The target is a thioredoxin domain-containing protein from Paenibacillus.

Target sequence, possibly a single domain: MYLFYIYSWYKACRMFASILEDFDATQRDDVRIVKLDVDENADTAAFYGVMSLPTTILFKDGKPVDKKIGFMHQVALAGWVSANVNNPAYV

Starting minibinder sequence: SNRLYAPLDKKIAEQNVRKFKRIAKELGNGEVFFKVIEEGDRVAVHAYLKKKNGEILPLGIFPAKDKKYAEKLKKLYEEVLAAQ

Folding the sequences together gives this model.
Amino acid sequence: MYLFYIYSWYKACRMFASILEDFDATQRDDVRIVKLDVDENADTAAFYGVMSLPTTILFKDGKPVDKKIGFMHQVALAGWVSANVNNPAYV
Amino acid sequence: SNRLYAPLDKKIAEQNVRKFKRIAKELGNGEVFFKVIEEGDRVAVHAYLKKKNGEILPLGIFPAKDKKYAEKLKKLYEEVLAAQ
């Protein structure tokens, strides 16, 4: 399962990237985090309907299963990912 | 360049402000506010929550193509916030 973090170089986005790095360090192989600079990946961001930053998209079996807009604290991030890890894959 | 810009769209702003007000209520009824922030060659409207204890938390960032667009976007969010 992949977590795509769509961001820019705003200070607040860099601070949230640290929350993501700490979260990633506590994972085994359940979730992989990919960070996407929106200025380098604008077409991808537009394809997934990204309209504000940061936007975090969860992919399961290559398909988007959920999207969160805005910043999340560590507890909220962990809860959101855990809820999606335990759900059946969408087809 | 193909940079992402947040839309000047009242319906989208209403949806985002409802989310911000819900978060504010959950975190002790602090104040949601907006600022135009310039960093390098980027400009955006930043949404914040000022908690009752004075702590300021970021809520989200709405990229703009220029400062004029950012000021219009900020005004839209402030008007929507005041109306809710």

All structures and outcomes here are computational predictions, and none has been measured in an assay.

With isoleucine in place of the binder's loop residue Leu4, predicted affinity for the target is higher. Leucine lies against the target's Val38, Val50 and Met51. Isoleucine keeps Val38 and Val50 but trades Met51 for Ala45, while binder Arg42 loses touch with target Trp9. Both side chains are hydrophobic and equal in size, so the gain probably reflects shape, with isoleucine branching closer to the backbone. This variant becomes the current lead.

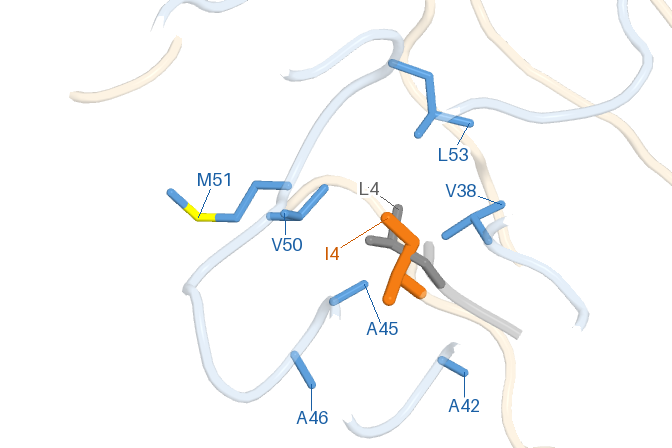
Isoleucine (orange) in place of Leu4 (gray), with target residues in blue, including Val38, Ala45, Val50 and Met51. Each close-up shows one of several predicted models, with close polar atoms joined by dashes; the description keeps to bonds found in a majority of the models.

Next door in the same loop, the binder receives glutamate in place of Arg3. The predicted outcome is a decline in binding. Arginine forms a salt bridge with target Asp39, whereas glutamate finds no lasting partner. Reversing the charge removes an attraction and probably adds repulsion, so Arg3 stays.

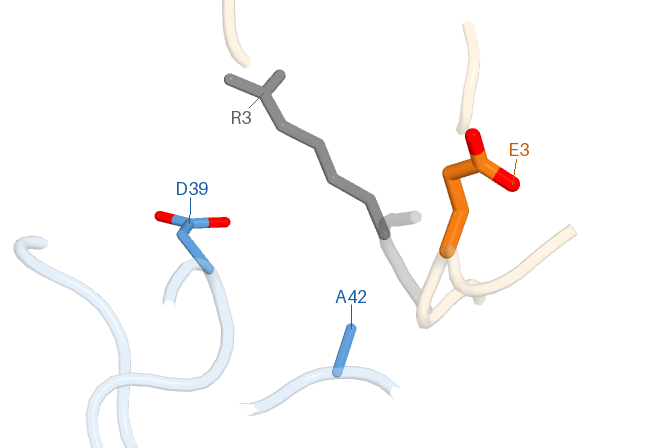
Glutamate in place of Arg3, with target Asp39 and Ala42.

A variant with glutamate in place of Gly60, in the binder's third strand, should come out far ahead of the current lead. Glycine only grazes the target's Leu53, Gly70 and Phe71. Glutamate hydrogen-bonds to Ser52 and rests against it, Ile69 and Gly70, apparently filling unused space. Elsewhere, binder Arg3 settles against target Asp39 and the backbone of binder Val43 gains a hydrogen bond to target Tyr10, although binder Lys19 loses its bond to the Ile69 backbone. Glu60 is carried forward.

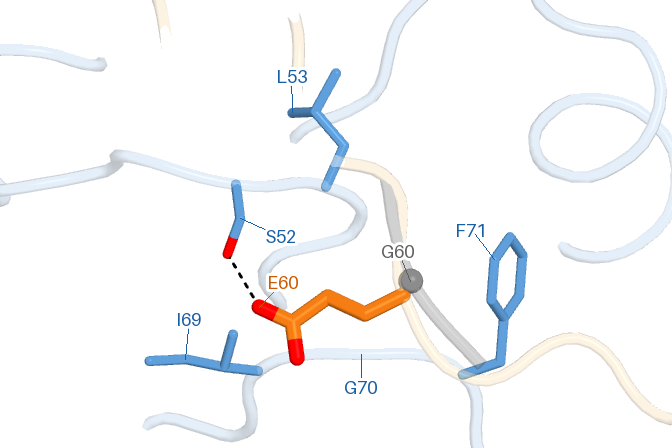
Glutamate in place of Gly60, with target Ser52, Leu53, Ile69, Gly70 and Phe71.

Next comes tyrosine in place of Arg42, in the binder's second strand. Predicted affinity worsens sharply. Arginine lies along the target's Trp9 and Tyr10 and makes a salt bridge with Asp39. The variant cannot be placed reliably on the target, so its contacts are unknown, but losing the positive charge is a plausible cause. Arg42 is kept.

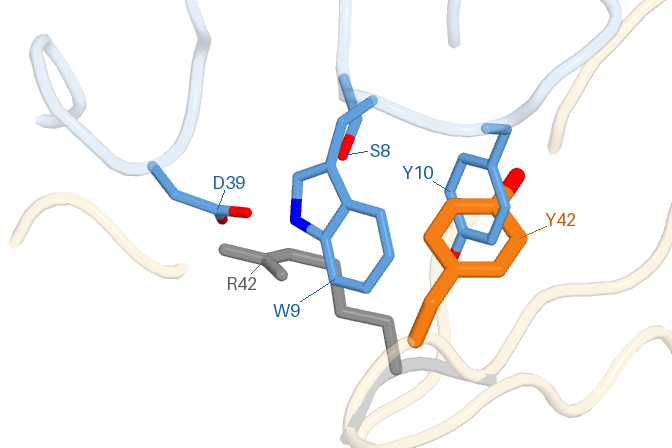
Tyrosine in place of Arg42, overlaid on the earlier pose, with target Ser8, Trp9, Tyr10 and Asp39.

The variant with isoleucine in place of the binder's loop residue Ala6 has a lower predicted affinity than the current lead. Alanine just brushes target Met51, while isoleucine presses against it and adds a backbone hydrogen bond. Binder Ile4 also picks up target Val50. However, binder Arg3 no longer lies snugly against Asp39, and binder Val43 loses its bond to Tyr10. The local gain may come at the expense of the wider fit, and Ala6 stays.

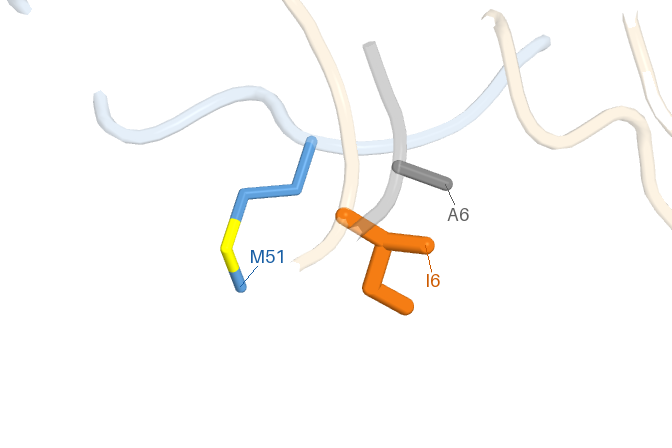
Isoleucine in place of Ala6, beside target Met51.

With lysine in place of Ile4, histidine in place of Arg42, proline in place of Glu60 and glutamate in place of Ile61, the binder's predicted affinity is much lower. No dependable pose emerges. The original residues serve the target's Val38 patch, Asp39, Ser52 and Leu53, respectively. Charges at hydrophobic sites could hurt, as could proline, which lacks the amide hydrogen used in strand pairing. No single mutation can be blamed, and all are dropped.

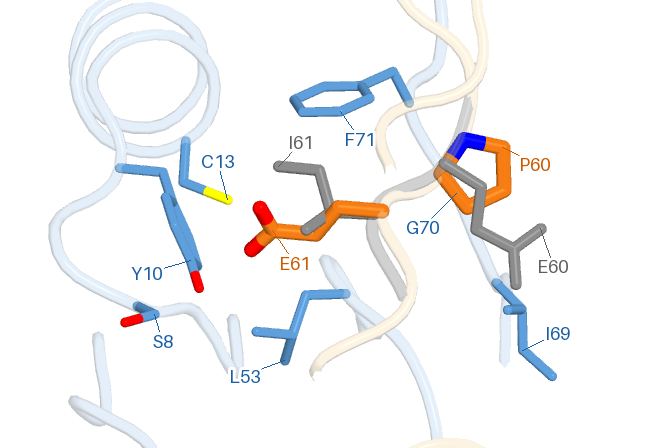
Glutamate in place of Ile61 and proline in place of Glu60, overlaid on the earlier pose, with target residues including Tyr10, Leu53, Ile69 and Phe71.

Another combination gives the binder arginine in place of Tyr5, aspartate in place of Ala6, arginine in place of Pro58 and tyrosine in place of Glu60. The predicted outcome is a steep decline. In the current lead, Tyr5 and Ala6 skim target Met51, Pro58 leans on Phe71, and Glu60 bonds to Ser52. The variant's placement is too uncertain to show which change matters, and none is retained.

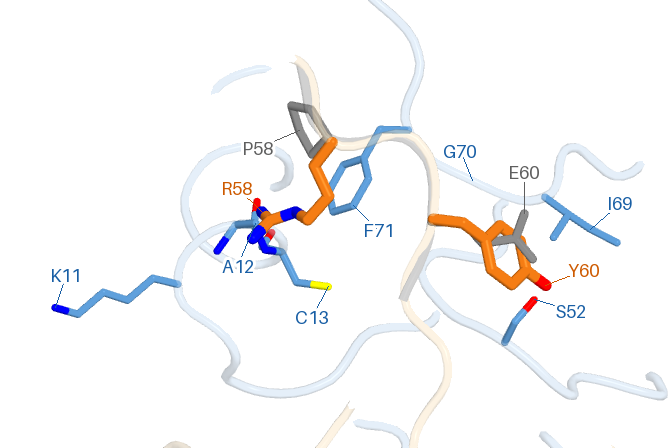
Tyrosine in place of Glu60 and arginine in place of Pro58, overlaid on the earlier pose, with target residues including Ala12, Ser52, Ile69 and Phe71.

With only asparagine in place of Glu60, the binder should fall behind the current lead. Asparagine still hydrogen-bonds to target Ser52, and binder Lys19 regains its bond to the Ile69 backbone. What disappears is the close fit against Ser52, Ile69 and Gly70. This suggests that the hydrogen bond is only part of glutamate's value, though length and charge have both changed here. Glu60 stays.

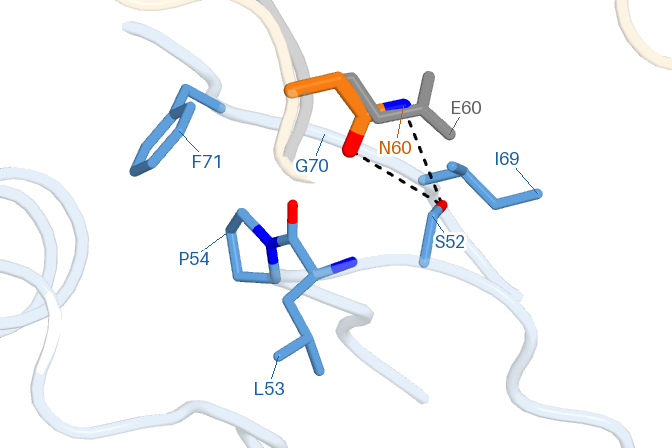
Asparagine in place of Glu60, with target residues including Ser52, Ile69 and Gly70.

One step along the binder's third strand comes aspartate in place of Ile61. Predicted affinity worsens greatly. Isoleucine nestles among the target's Tyr10, Leu53 and Phe71, and its backbone pairs with that of Leu53. Aspartate keeps Tyr10 and Leu53 and bonds to the Ala12 backbone, but gives up Phe71. Binder Pro58 shifts from Phe71 toward target Lys11 and Met15, binder Leu57 meets Phe71 instead, and binder Glu39 leaves Tyr10. Burying a charge among hydrophobic groups is probably costly, and Ile61 is kept.

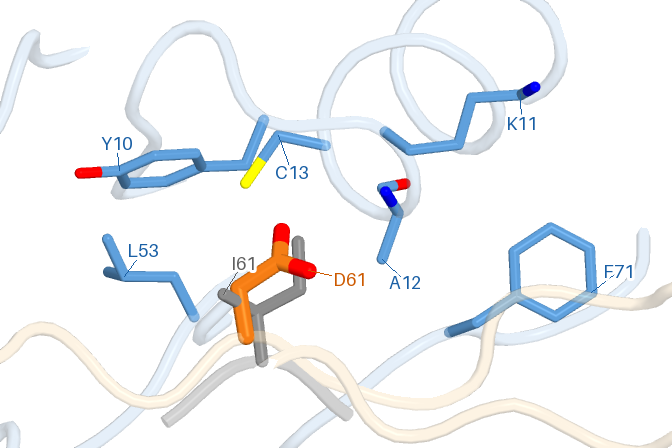
Aspartate in place of Ile61, with target residues including Tyr10, Ala12, Leu53 and Phe71.

The variant with tryptophan in place of Glu39, in the binder's first strand, is predicted to bind far more weakly than the current lead. Glutamate lies against target Tyr10 and hydrogen-bonds to the backbone of Lys11. Tryptophan does neither and meets target Trp9 instead. The salt bridge from binder Arg3 to target Asp39 also goes, along with the bond from binder Val43 to Tyr10. The bulky ring may unsettle this whole region, so Glu39 stays.

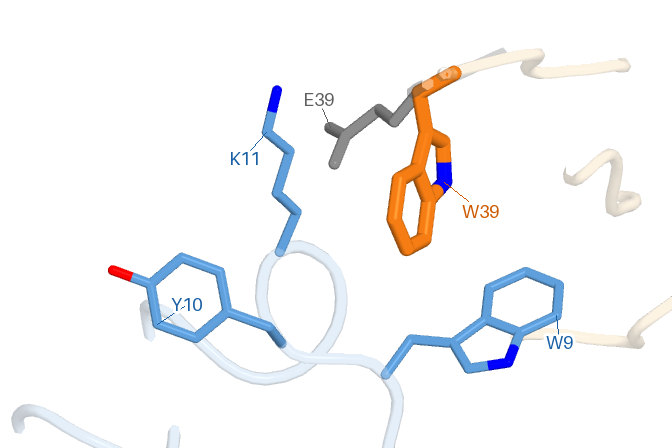
Tryptophan in place of Glu39, with target Trp9, Tyr10 and Lys11.

With tryptophan in place of the binder's Ile61, predicted affinity is much lower. The ring keeps the target's Tyr10 and Leu53, and the backbone pairing survives. It also reaches Ala12, Cys13 and Pro54 but, like aspartate, loses Phe71. Touching more residues need not mean fitting better: this site seems to prefer a compact hydrophobic side chain that meets Phe71. Ile61 remains.

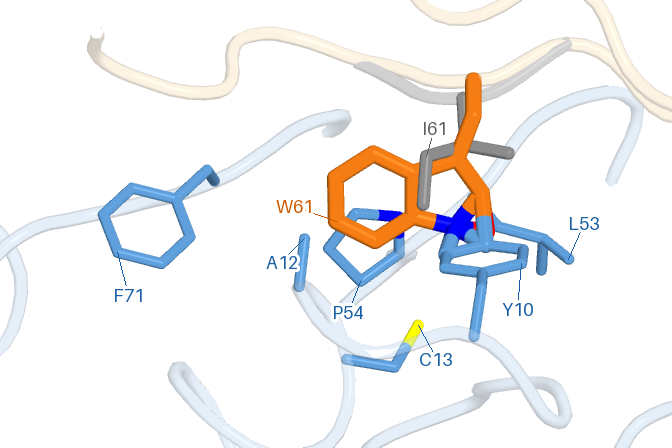
Tryptophan in place of Ile61, with target Tyr10, Ala12, Cys13, Leu53, Pro54 and Phe71.

The binder's first strand now receives valine in place of Ile37. The predicted outcome is essentially no change. Isoleucine sits at the fringe of target Tyr10, and valine makes firmer contact with it. Both are branched hydrophobic residues well suited to strands, which may explain why they serve about equally. The current lead keeps Ile37.

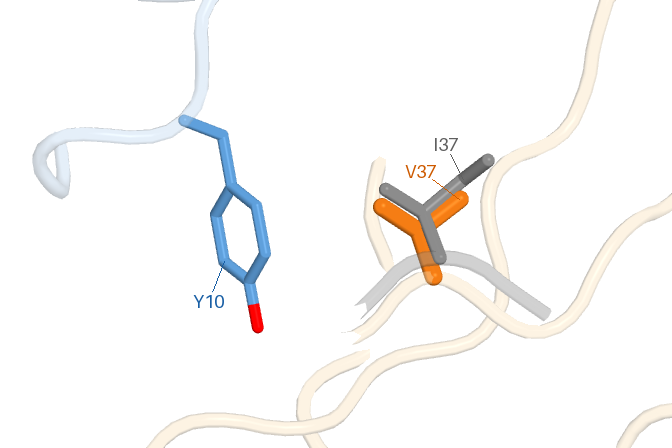
Valine in place of Ile37, beside target Tyr10.

A variant with phenylalanine in place of the binder's Arg42 should come out far behind the current lead. The ring contacts the target's Ser8, Tyr10 and Leu53, but loses Trp9 and cannot form the salt bridge to Asp39. Binder Arg3 lets go of Asp39 too, and binder Val43 loses its bond to Tyr10. Together with the tyrosine result, this suggests that an aromatic ring cannot replace arginine's charge and reach. Arg42 stays.

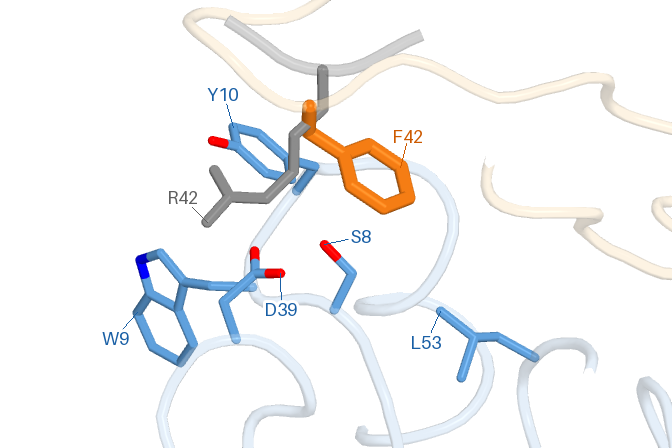
Phenylalanine in place of Arg42, with target Ser8, Trp9, Tyr10, Asp39 and Leu53.

Next is serine in place of Ala44, in the binder's second strand. Predicted affinity is roughly maintained. Serine preserves alanine's contact with target Tyr10 and adds a hydrogen bond to it, while binder Ile4 gains target Val50. Binder Val43 loses its own bond to Tyr10, however, so the changes may cancel. Ala44 is retained.

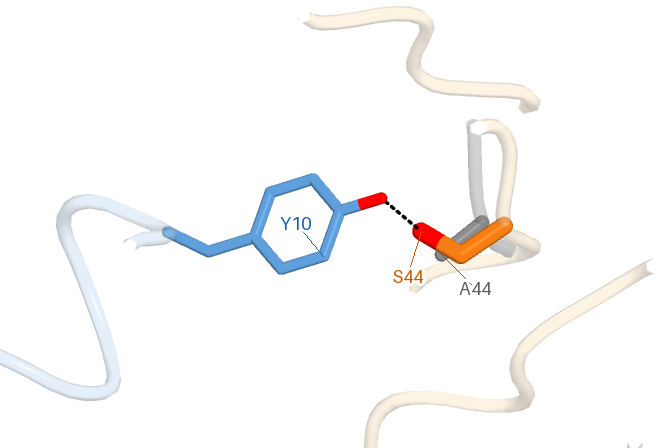
Serine in place of Ala44, beside target Tyr10.

The variant with aspartate in place of the binder's Glu60 has a lower predicted affinity than the current lead. Like asparagine, aspartate bonds to target Ser52 and sees the bond from binder Lys19 to Ile69 return, yet no longer fits closely against Ser52, Ile69 and Gly70. Binder Ile4 also loses target Met51. Since the charge is unchanged, glutamate's extra length is its likely advantage, and Glu60 stays.

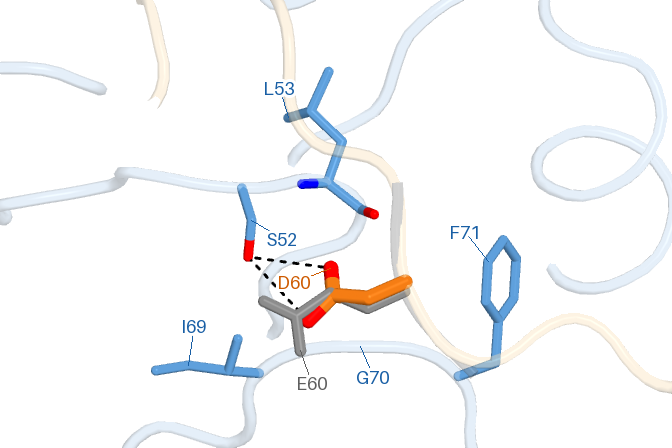
Aspartate in place of Glu60, with target residues including Ser52, Ile69 and Gly70.

With phenylalanine in place of Arg3, valine in place of Ile4, leucine in place of Ile37 and leucine in place of Glu39, the binder's predicted affinity is much lower. The complex has no trustworthy arrangement to inspect. The new side chains cannot supply the salt bridge to target Asp39 or the hydrogen bond to the Lys11 backbone, and valine offers less surface to the Val38 patch. Any of these could contribute, and the set is discarded.

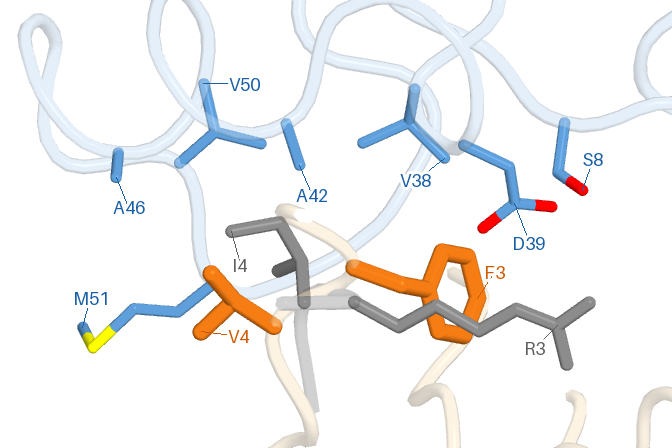
Valine in place of Ile4 and phenylalanine in place of Arg3, overlaid on the earlier pose, with target residues including Val38, Asp39, Ala46 and Met51.

The binder then receives proline in place of Asn2, asparagine in place of Leu27, serine in place of Asn53 and methionine in place of Leu59. The predicted outcome is an improvement. Loop position 2 only skims target Ala42, and now no longer brushes Asp43. Helix position 27 and loop position 53 make no persistent target contact before or after. In the third strand, Met59 keeps leucine's backbone hydrogen bond with target Phe71. These contacts do not explain the gain, and no one mutation can take the credit. All are carried forward.

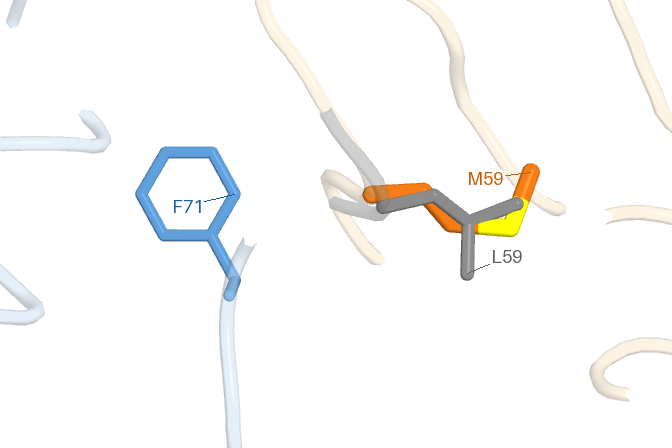
Methionine in place of Leu59, beside target Phe71.

This variant is the best overall, with a confidently modelled interface and far better predicted binding than the start. It carries Pro2, Ile4, Asn27, Ser53, Met59 and Glu60.

Final sequence: SPRIYAPLDKKIAEQNVRKFKRIAKENGNGEVFFKVIEEGDRVAVHAYLKKKSGEILPMEIFPAKDKKYAEKLKKLYEEVLAAQ

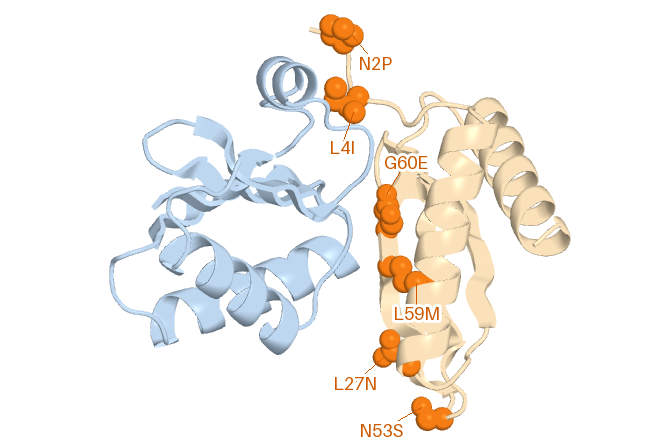
The final complex, with the target pale blue, the binder pale orange and side chains that differ from the start as orange spheres.

For this target, the predictions favor a binder strand whose backbone bonds to the target's Phe71 and Leu53, through positions 59 and 61. Position 61 does best with isoleucine, a compact hydrophobe among Tyr10, Leu53 and Phe71. Position 60 favors glutamate, which bonds to Ser52 and is long enough to reach Ile69. Arginines at binder positions 3 and 42 complement target Asp39, with Arg42 also engaging Asp37 and Ser8 in the final model. Isoleucine at position 4 suits the hydrophobic patch of Val38, Ala45, Ala46 and Met51.

Around target Tyr10, the predictions favor keeping binder Glu39, and they tolerate isoleucine or valine at 37 and alanine or serine at 44. They argue against reversing the charge at 3, isoleucine at 6, tryptophan at 39, aromatic rings at 42, shorter side chains at 60, and aspartate or tryptophan at 61, even where the substitution adds new contacts.